The binder covers a surface of the molybdopterin synthase catalytic subunit from Phycisphaerales where two helical stretches meet loops and strands, mixing nonpolar side chains, charged groups and exposed backbone. Nothing here was measured: all structures and outcomes come from computational prediction.

Target sequence: MSAMQPEIQIAIGDGPVSMDTMNWPGDCGAECIFVGRTRDEVHPKYGKLIRLSYEVYEPMSLKLMQTMCEEIAKQFDARAIRMIHSKGDVAPGEGSVVIQVATPHRSESFTACKALIDRLKHELPIWKREIWESGETYVEGCCAHHPDDRKDISEHPSQGSQNHG

Starting minibinder, 65 residues: MELSEAERQRAVDRVEELAEAQGLVPDEDYRYDRERGEFVAPRDQDEEFLRALQEMLYKAALFAA

The predicted pose of the binder on its target:
Amino acid sequence: MSAMQPEIQIAIGDGPVSMDTMNWPGDCGAECIFVGRTRDEVHPKYGKLIRLSYEVYEPMSLKLMQTMCEEIAKQFDARAIRMIHSKGDVAPGEGSVVIQVATPHRSESFTACKALIDRLKHELPIWKREIWESGETYVEGCCAHHPDDRKDISEHPSQGSQNHG
Amino acid sequence: MELSEAERQRAVDRVEELAEAQGLVPDEDYRYDRERGEFVAPRDQDEEFLRALQEMLYKAALFAA
């Protein structure tokens, strides 16, 4: 019997992250790769985006990443998954997240890869600071105020793109 | 953000589900305070831990609608 457990590689990396060659499972004929990269953006007030800076609560994020990879692998028959998210600075064009999924056939690899990026964006305790030419914006939870900051900056997170880039 | 009570409860339930799956124990490691609208800890917890739960709640709330 081949692998009863998928091979899962997860990490939080310093700075930009990139795809890499997985130890390829011989019973897989498909790999789907998603790379999330920092886009060129222009803030109407602060000018061009210089970089993003990600903050990650690693103890919980690593456990959540492991669990979601295990669940998705079981659901979609993935035999290997690599899921890496950056912490710290990521400039325009650089990668902040890489998800690589190996499955026997291609349909499951697309579905599993999409499910993983969606769950990562929806579930992980990762914050995004945006550094512009003449200002900064910081994305925080809008359902609660931090004890030390009774009033955040006037800009609020509204959509997932502002959470992760 | 406008959030119905049902939407809020779904978001809280999701965060609690994720926390319990990691071996955290309700009422020991964390508790949701409905009046404050935030997670709290019964003992002196790492401020980063509670901040992480709040971010997870924010994200769960964005997608509860």

Each variant is built from the best design so far, called the current lead, and compared with it. Mutations are always in the binder, and the target's residues are marked as such.

## Variant 1

Problem: In helix 1, A21 has no steady contact and Q22 touches target K63 and L64. In helix 2, E55 lies against target P125 and hydrogen-bonds to target W127 and the G141 backbone, while A60 grazes target H122. What do A21I, Q22A, E55L and A60Q do?

Solution: The modelled interface improves, and all four mutations enter the current lead. In a shifted pose, I21 reaches target L64 and T67, A22 meets target M60 and K63, and L55 covers target P125, I126, W127 and G141. Q60 hydrogen-bonds to the backbone of target H122, and K59 to that of target K121. L24 gains target M60, while M56 loses target L64. Added nonpolar contact and backbone bonds probably help, though no mutation can be credited alone.

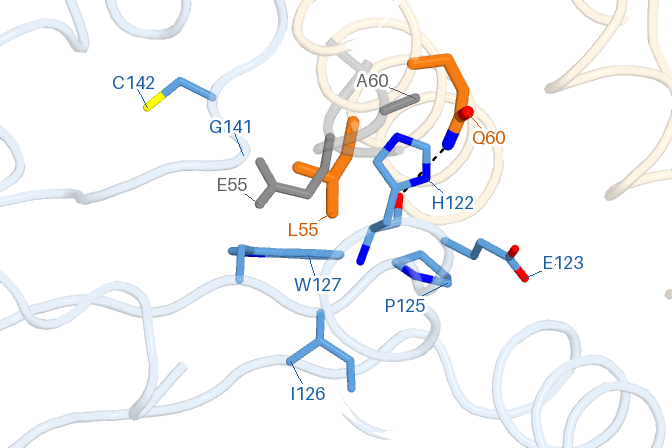
E55L and A60Q, with old side chains gray and new ones orange, near target H122, P125, I126 and W127 in blue. The close-ups each come from a single predicted structure, whose polar contacts are dashed; the text goes by what most predictions agree on, which may be fewer bonds.

## Variant 2

Problem: L18 touches target L64 and E123, E48 target Y57, and F63 target H122; loop residue R36 has no steady partner. How does a variant with L18V, R36I, E48D and F63W fare?

Solution: It is predicted to bind far worse and is dropped. The mutated positions keep their partners, but A22 loses target K63 and L24 loses target M60. These small changes do not readily explain so large a decline.

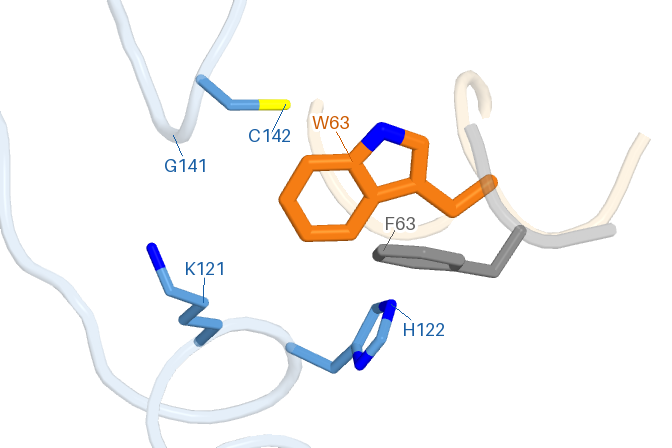
F63W beside target K121 and H122.

## Variant 3

Problem: Loop residue L24 rests on target M60, and F63, late in helix 2, on target H122. What follows from L24Y and F63E?

Solution: This variant is predicted to bind better and becomes the current lead. Y24 stays on target M60, and E63 hydrogen-bonds to target H122. Aromatic rings pair well with methionine, and a carboxylate can accept a hydrogen bond from histidine, so either mutation or both could be responsible.

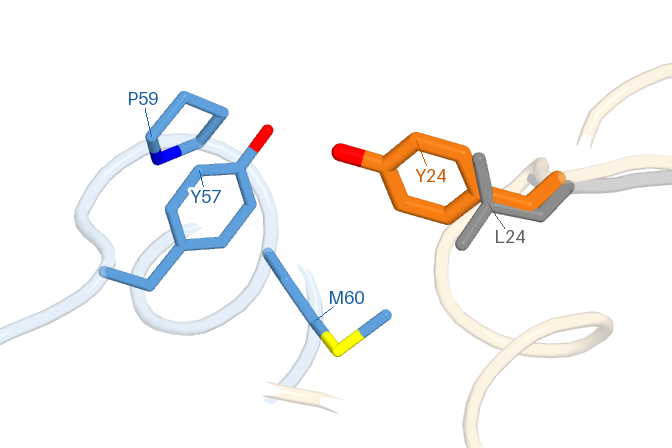
L24Y near target Y57, P59 and M60, with the old binder laid onto the new pose.

## Variant 4

Problem: I21 contacts target L64 and T67, and Y24 target M60. A22 now meets target M60, K63 and L64, and L55 target P125, I126, W127 and E140. What happens with I21R, A22Q, Y24L and L55R?

Solution: The modelled interface deteriorates sharply, so the current lead stays. The pose shifts, and salt bridges join R21 to target E71 and R55 to target E55 and E140. However, R21 approaches the like-charged target R119, and positions 52 and 55 lose target P125. The new charge pairs apparently cannot replace the lost nonpolar contact.

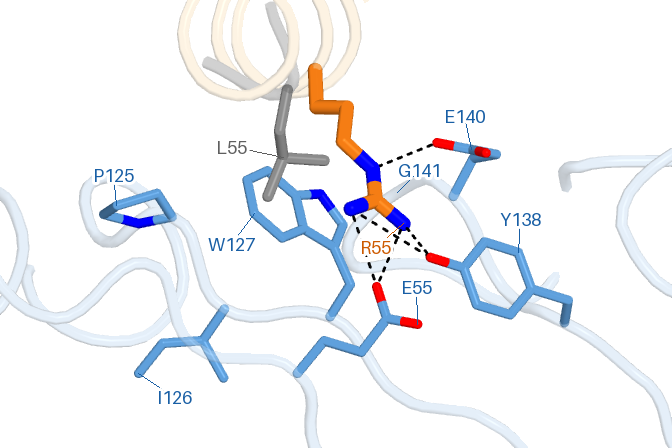
L55R among target E55, W127, Y138 and E140.

## Variant 5

Problem: L18 in helix 1 touches target L64 and E123. R51 in helix 2 forms a salt bridge with target E55 and lies on target W127, near the like-charged target R129. What is the effect of L18I with R51L?

Solution: The variant is predicted to bind worse and is not kept. The pose moves, with I18 retaining both partners and L51 finding none. Losing arginine's contacts probably outweighs any relief from repulsion.

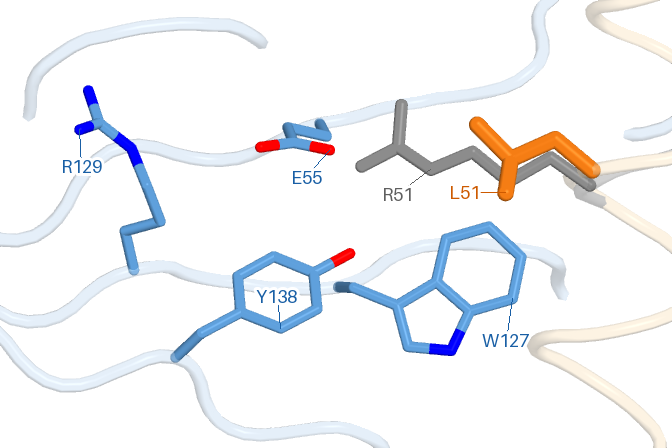
R51L near target E55, W127 and R129.

## Variant 6

Problem: A22 sits against target M60, K63 and L64, and E48 against target Y57. What comes of A22W and E48F?

Solution: Predicted binding is far worse, and both are discarded. The binder cannot be placed with confidence, so its contacts are unknown. Tryptophan may be too large for the space alanine occupies.

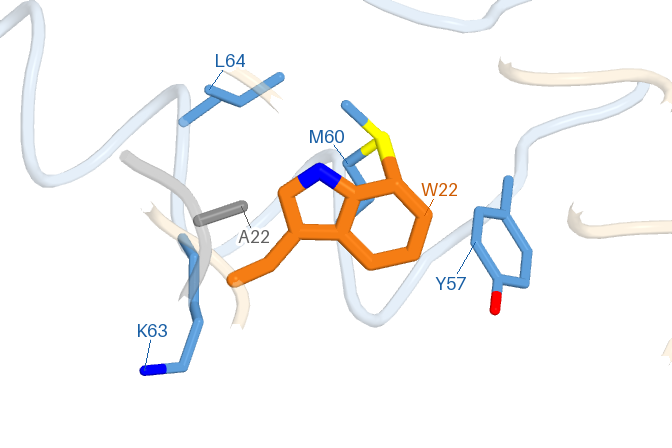
A22W beside target M60, K63 and L64.

## Variant 7

Problem: In helix 2, F49 spans target Y57 and M60, and K59 hydrogen-bonds to the backbone of target K121, L124 and I126. How do F49I and K59F change things?

Solution: The modelled interface deteriorates greatly, and neither is retained. I49 holds only target M60, while F59 leans on target H122 and G141. Phenylalanine cannot donate lysine's hydrogen bonds, a likely cost despite new bonds from Y24 to target Y57 and from Y58 to target D149.

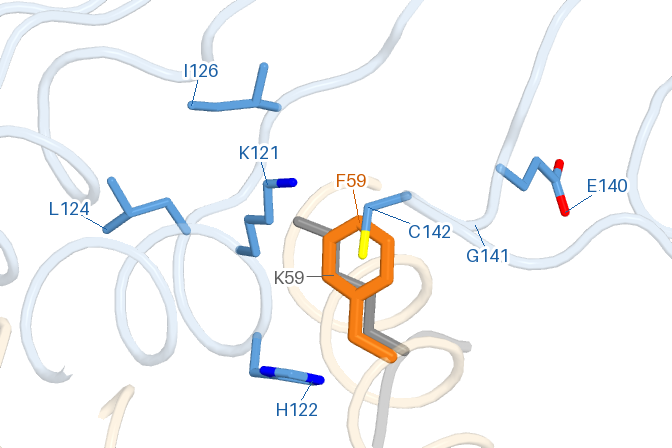
K59F with target K121, H122, L124, I126 and G141.

## Variant 8

Problem: Along helix 2, F49 touches target Y57 and M60, R51 target E55 and W127, L53 target M60, and Y58 target E140. What do F49Y, R51A, L53A and Y58M yield?

Solution: They yield a design predicted to bind far worse, which is set aside. Positions 49 and 53 lose target M60, the salt bridge at 51 disappears, and M58 only skims the surface. Thinner contact along the helix is the probable cause.

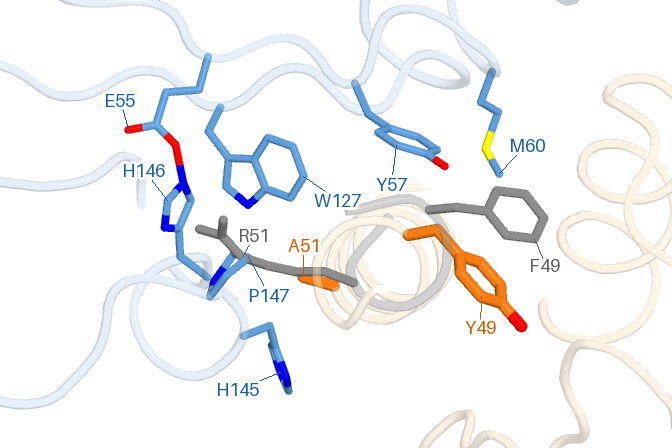
R51A and F49Y near target E55, Y57, M60 and W127.

## Variant 9

Problem: A22 contacts target M60, K63 and L64, and Q60 bonds to the backbone of target H122. What if A22Q and Q60A restore the starting residues?

Solution: The modelled interface deteriorates markedly, leaving the current lead in place. Q22 misses target L64 and A60 has no steady contact, although K59 gains target G141. At least one of A22 and Q60 therefore seems important, perhaps for a close fit or the backbone bond.

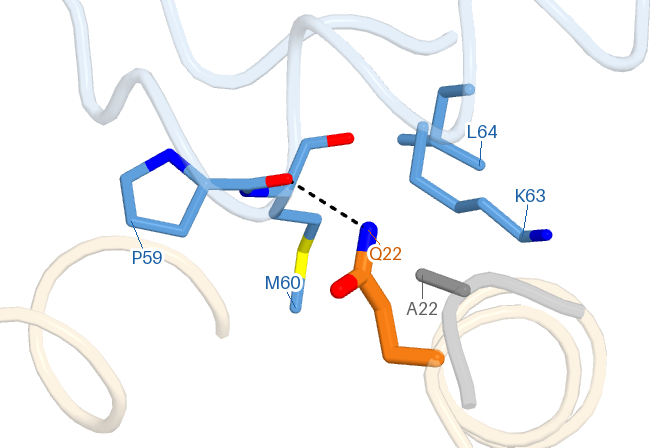
A22Q next to target M60, K63 and L64.

## Variant 10

Problem: I21 lies on target L64 and T67, E48 on target Y57 and L53 on target M60, while E63 bonds to target H122. How do I21R, E48N, L53A and E63S perform?

Solution: Far worse binding is predicted, and none is carried forward. N48 keeps its partner, but A53 loses contact and S63 nearly does. R21 again pairs with target E71 close to target R119, so repulsion may compound the lost contacts.

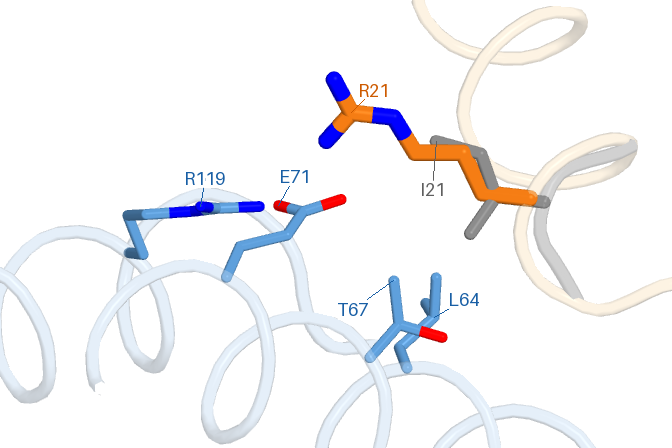
I21R among target L64, T67, E71 and R119.

## Variant 11

Problem: Y24 touches target M60, F49 target Y57 and M60, and L55 target P125 to W127 and E140; Q60 bonds to the target H122 backbone. What results from Y24H, F49I, L55W and Q60N?

Solution: The modelled interface deteriorates severely, and the variant is dropped. In a shifted pose, H24 and N60 keep their partners, while W55 spreads further and bonds to the target I126 backbone. I49 loses target M60, suggesting again that isoleucine cannot span both of phenylalanine's partners, but the contacts explain the result only partly.

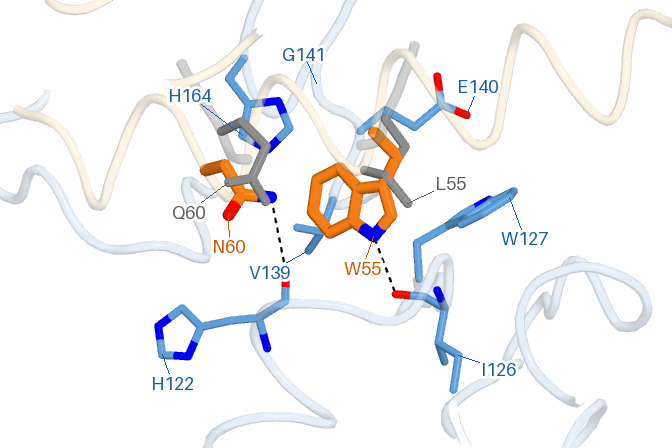
L55W and Q60N near target H122, I126, W127 and E140.

## Variant 12

Problem: A19 in helix 1 brushes target M60, R51 pairs with target E55, K59 bonds to the target backbone, and E63 to target H122. What do A19E, R51H, K59P and E63N bring?

Solution: This design is predicted to bind far worse and is discarded. No reliable pose emerges. Proline removes lysine's hydrogen-bonding group and tends to break helices, making it one plausible contributor.

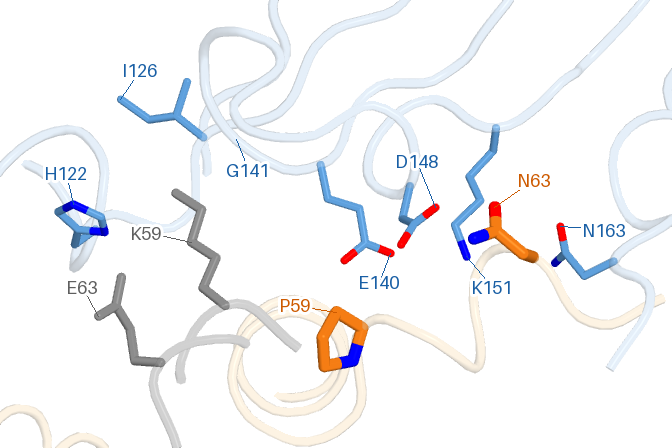
K59P and E63N near target H122, I126 and G141, with the variant laid onto the earlier design's pose.

## Variant 13

Problem: L18 meets target L64 and E123, Y24 target M60, A52 target Y57 and P125, and L55 the patch around target W127. Where do L18N, Y24L, A52W and L55W take the design?

Solution: Predicted binding becomes much worse, so the current lead stands. The binder's placement is too uncertain to assign contacts. Two tryptophans a helical turn apart may crowd the interface, and asparagine may suit target L64 poorly.

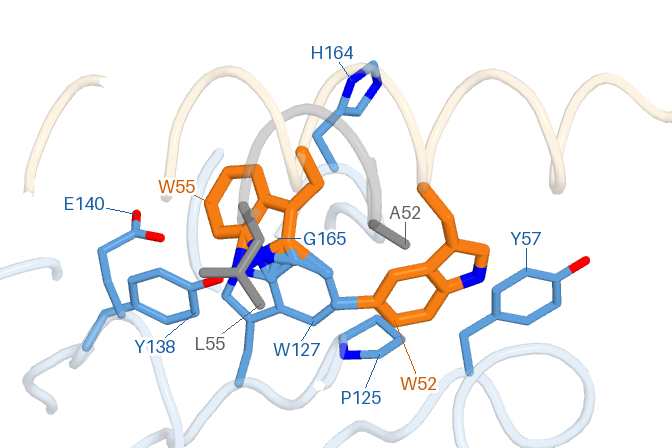
L55W and A52W by target Y57, P125 and W127.

## Variant 14

Problem: L18 and A22 both touch target L64, while R51 and L55 share target W127, with R51 also paired to target E55. What happens with L18F, A22G, R51G and L55E?

Solution: The modelled interface deteriorates steeply, and all four are rejected. The pose shifts; F18 keeps its partners, but the glycines hardly reach the target. Binder E55 bonds to the target G141 backbone while giving up target P125 and I126. Lost contact and glycine's tendency to loosen helices may both contribute.

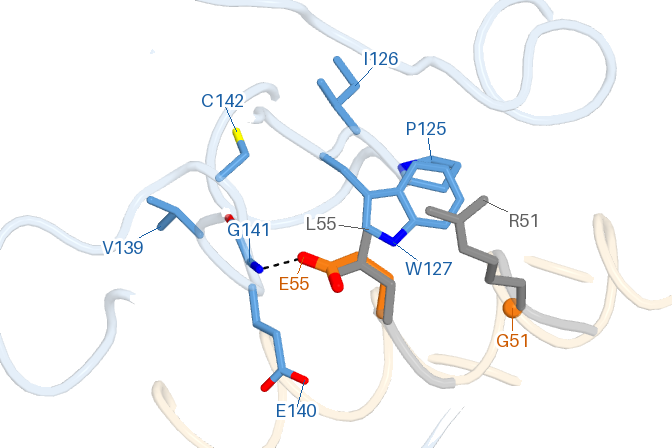
L55E and R51G near target P125, I126, W127 and G141.

## Variant 15

Problem: In helix 2, A52 rests on target Y57 and P125, and L62 has no steady contact. How does A52W with L62K compare?

Solution: It is predicted to bind worse, and neither mutation stays. W52 reaches target E55 to Y57 and P125 to W127, and K62 grazes target G141. Yet the pose shifts and R51 leaves target W127, suggesting that the large ring gains contact by disturbing the existing fit.

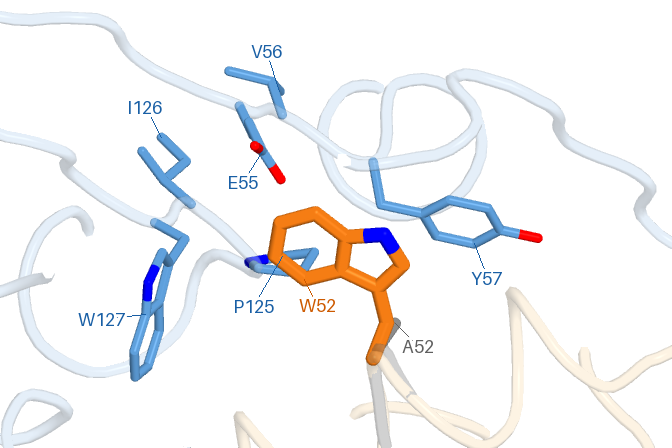
A52W among target E55, Y57, P125 and W127, with the old binder laid onto the new pose.

## Variant 16

Problem: R14 in helix 1 forms a salt bridge with target E123 near target R119. F49 spans target Y57 and M60, L55 covers target P125 to W127, and K59 bonds to the target backbone. What do R14N, F49D, L55F and K59W do?

Solution: The variant is predicted to bind far worse and is set aside. It has no dependable pose. Removing a salt bridge and backbone bonds while putting a charge against target M60 could account for this.

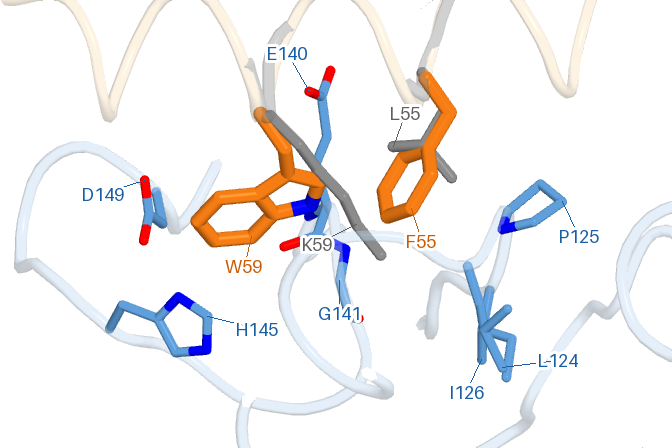
L55F and K59W near target L124, P125 and I126, with the variant laid onto the earlier design's pose.

## Variant 17

Problem: Y24 lies on target M60, and L55 on target P125, I126, W127 and E140. What do Y24L and L55R do without other mutations?

Solution: The modelled interface deteriorates, and the pair is not kept. L24 still touches target M60. R55 takes over target E55 and W127 from R51, and A52 loses target P125, so the new arginine seems mainly to displace existing contacts. The decline is smaller than in variant 4, suggesting that I21R, A22Q or both added to the cost there.

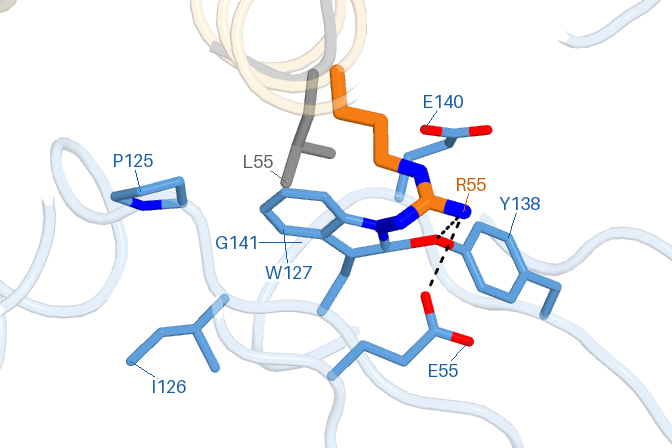
L55R beside target E55, P125 and W127.

## The final design

The best design overall is variant 3, carrying A21I, Q22A, L24Y, E55L, A60Q and F63E. It is predicted to bind far better than the start, with a confidently modelled interface.

Final sequence: MELSEAERQRAVDRVEELAEIAGYVPDEDYRYDRERGEFVAPRDQDEEFLRALQLMLYKQALEAA

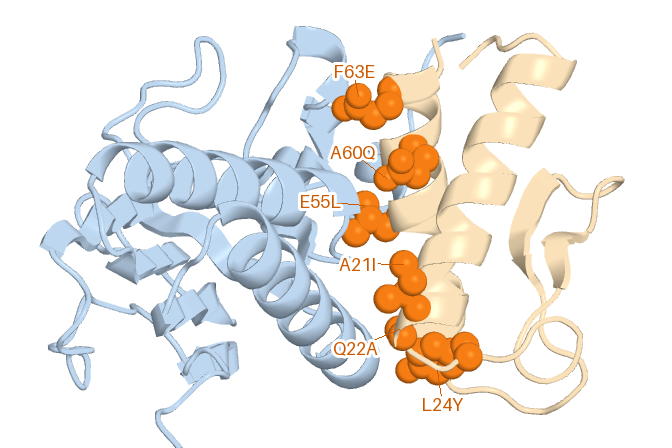
The final complex, with the target pale blue, the binder pale orange and side chains that differ from the start as orange spheres.

## What this target wants

Because mutations came in groups, preferences at single positions are inferences. The predictions favor nonpolar cover for target Y57, M60 and L64, supplied by aliphatic L18, I21, L53 and M56, aromatic Y24 and F49, and small residues at 22 and 52. They also favor leucine at 55, over target P125 to W127.

Among polar contacts, they favor hydrogen-bond donors at 59 and 60 for the target backbone, glutamate at 63 for target H122, and arginines at 14 and 51 for target E123 and E55, respectively.

The predictions argue against charge at 21 or 55, bulk at 22 or 52, trimming 51 or 53, and replacing F49 or K59. An extra salt bridge or a larger ring is not favored when it displaces contacts already in place.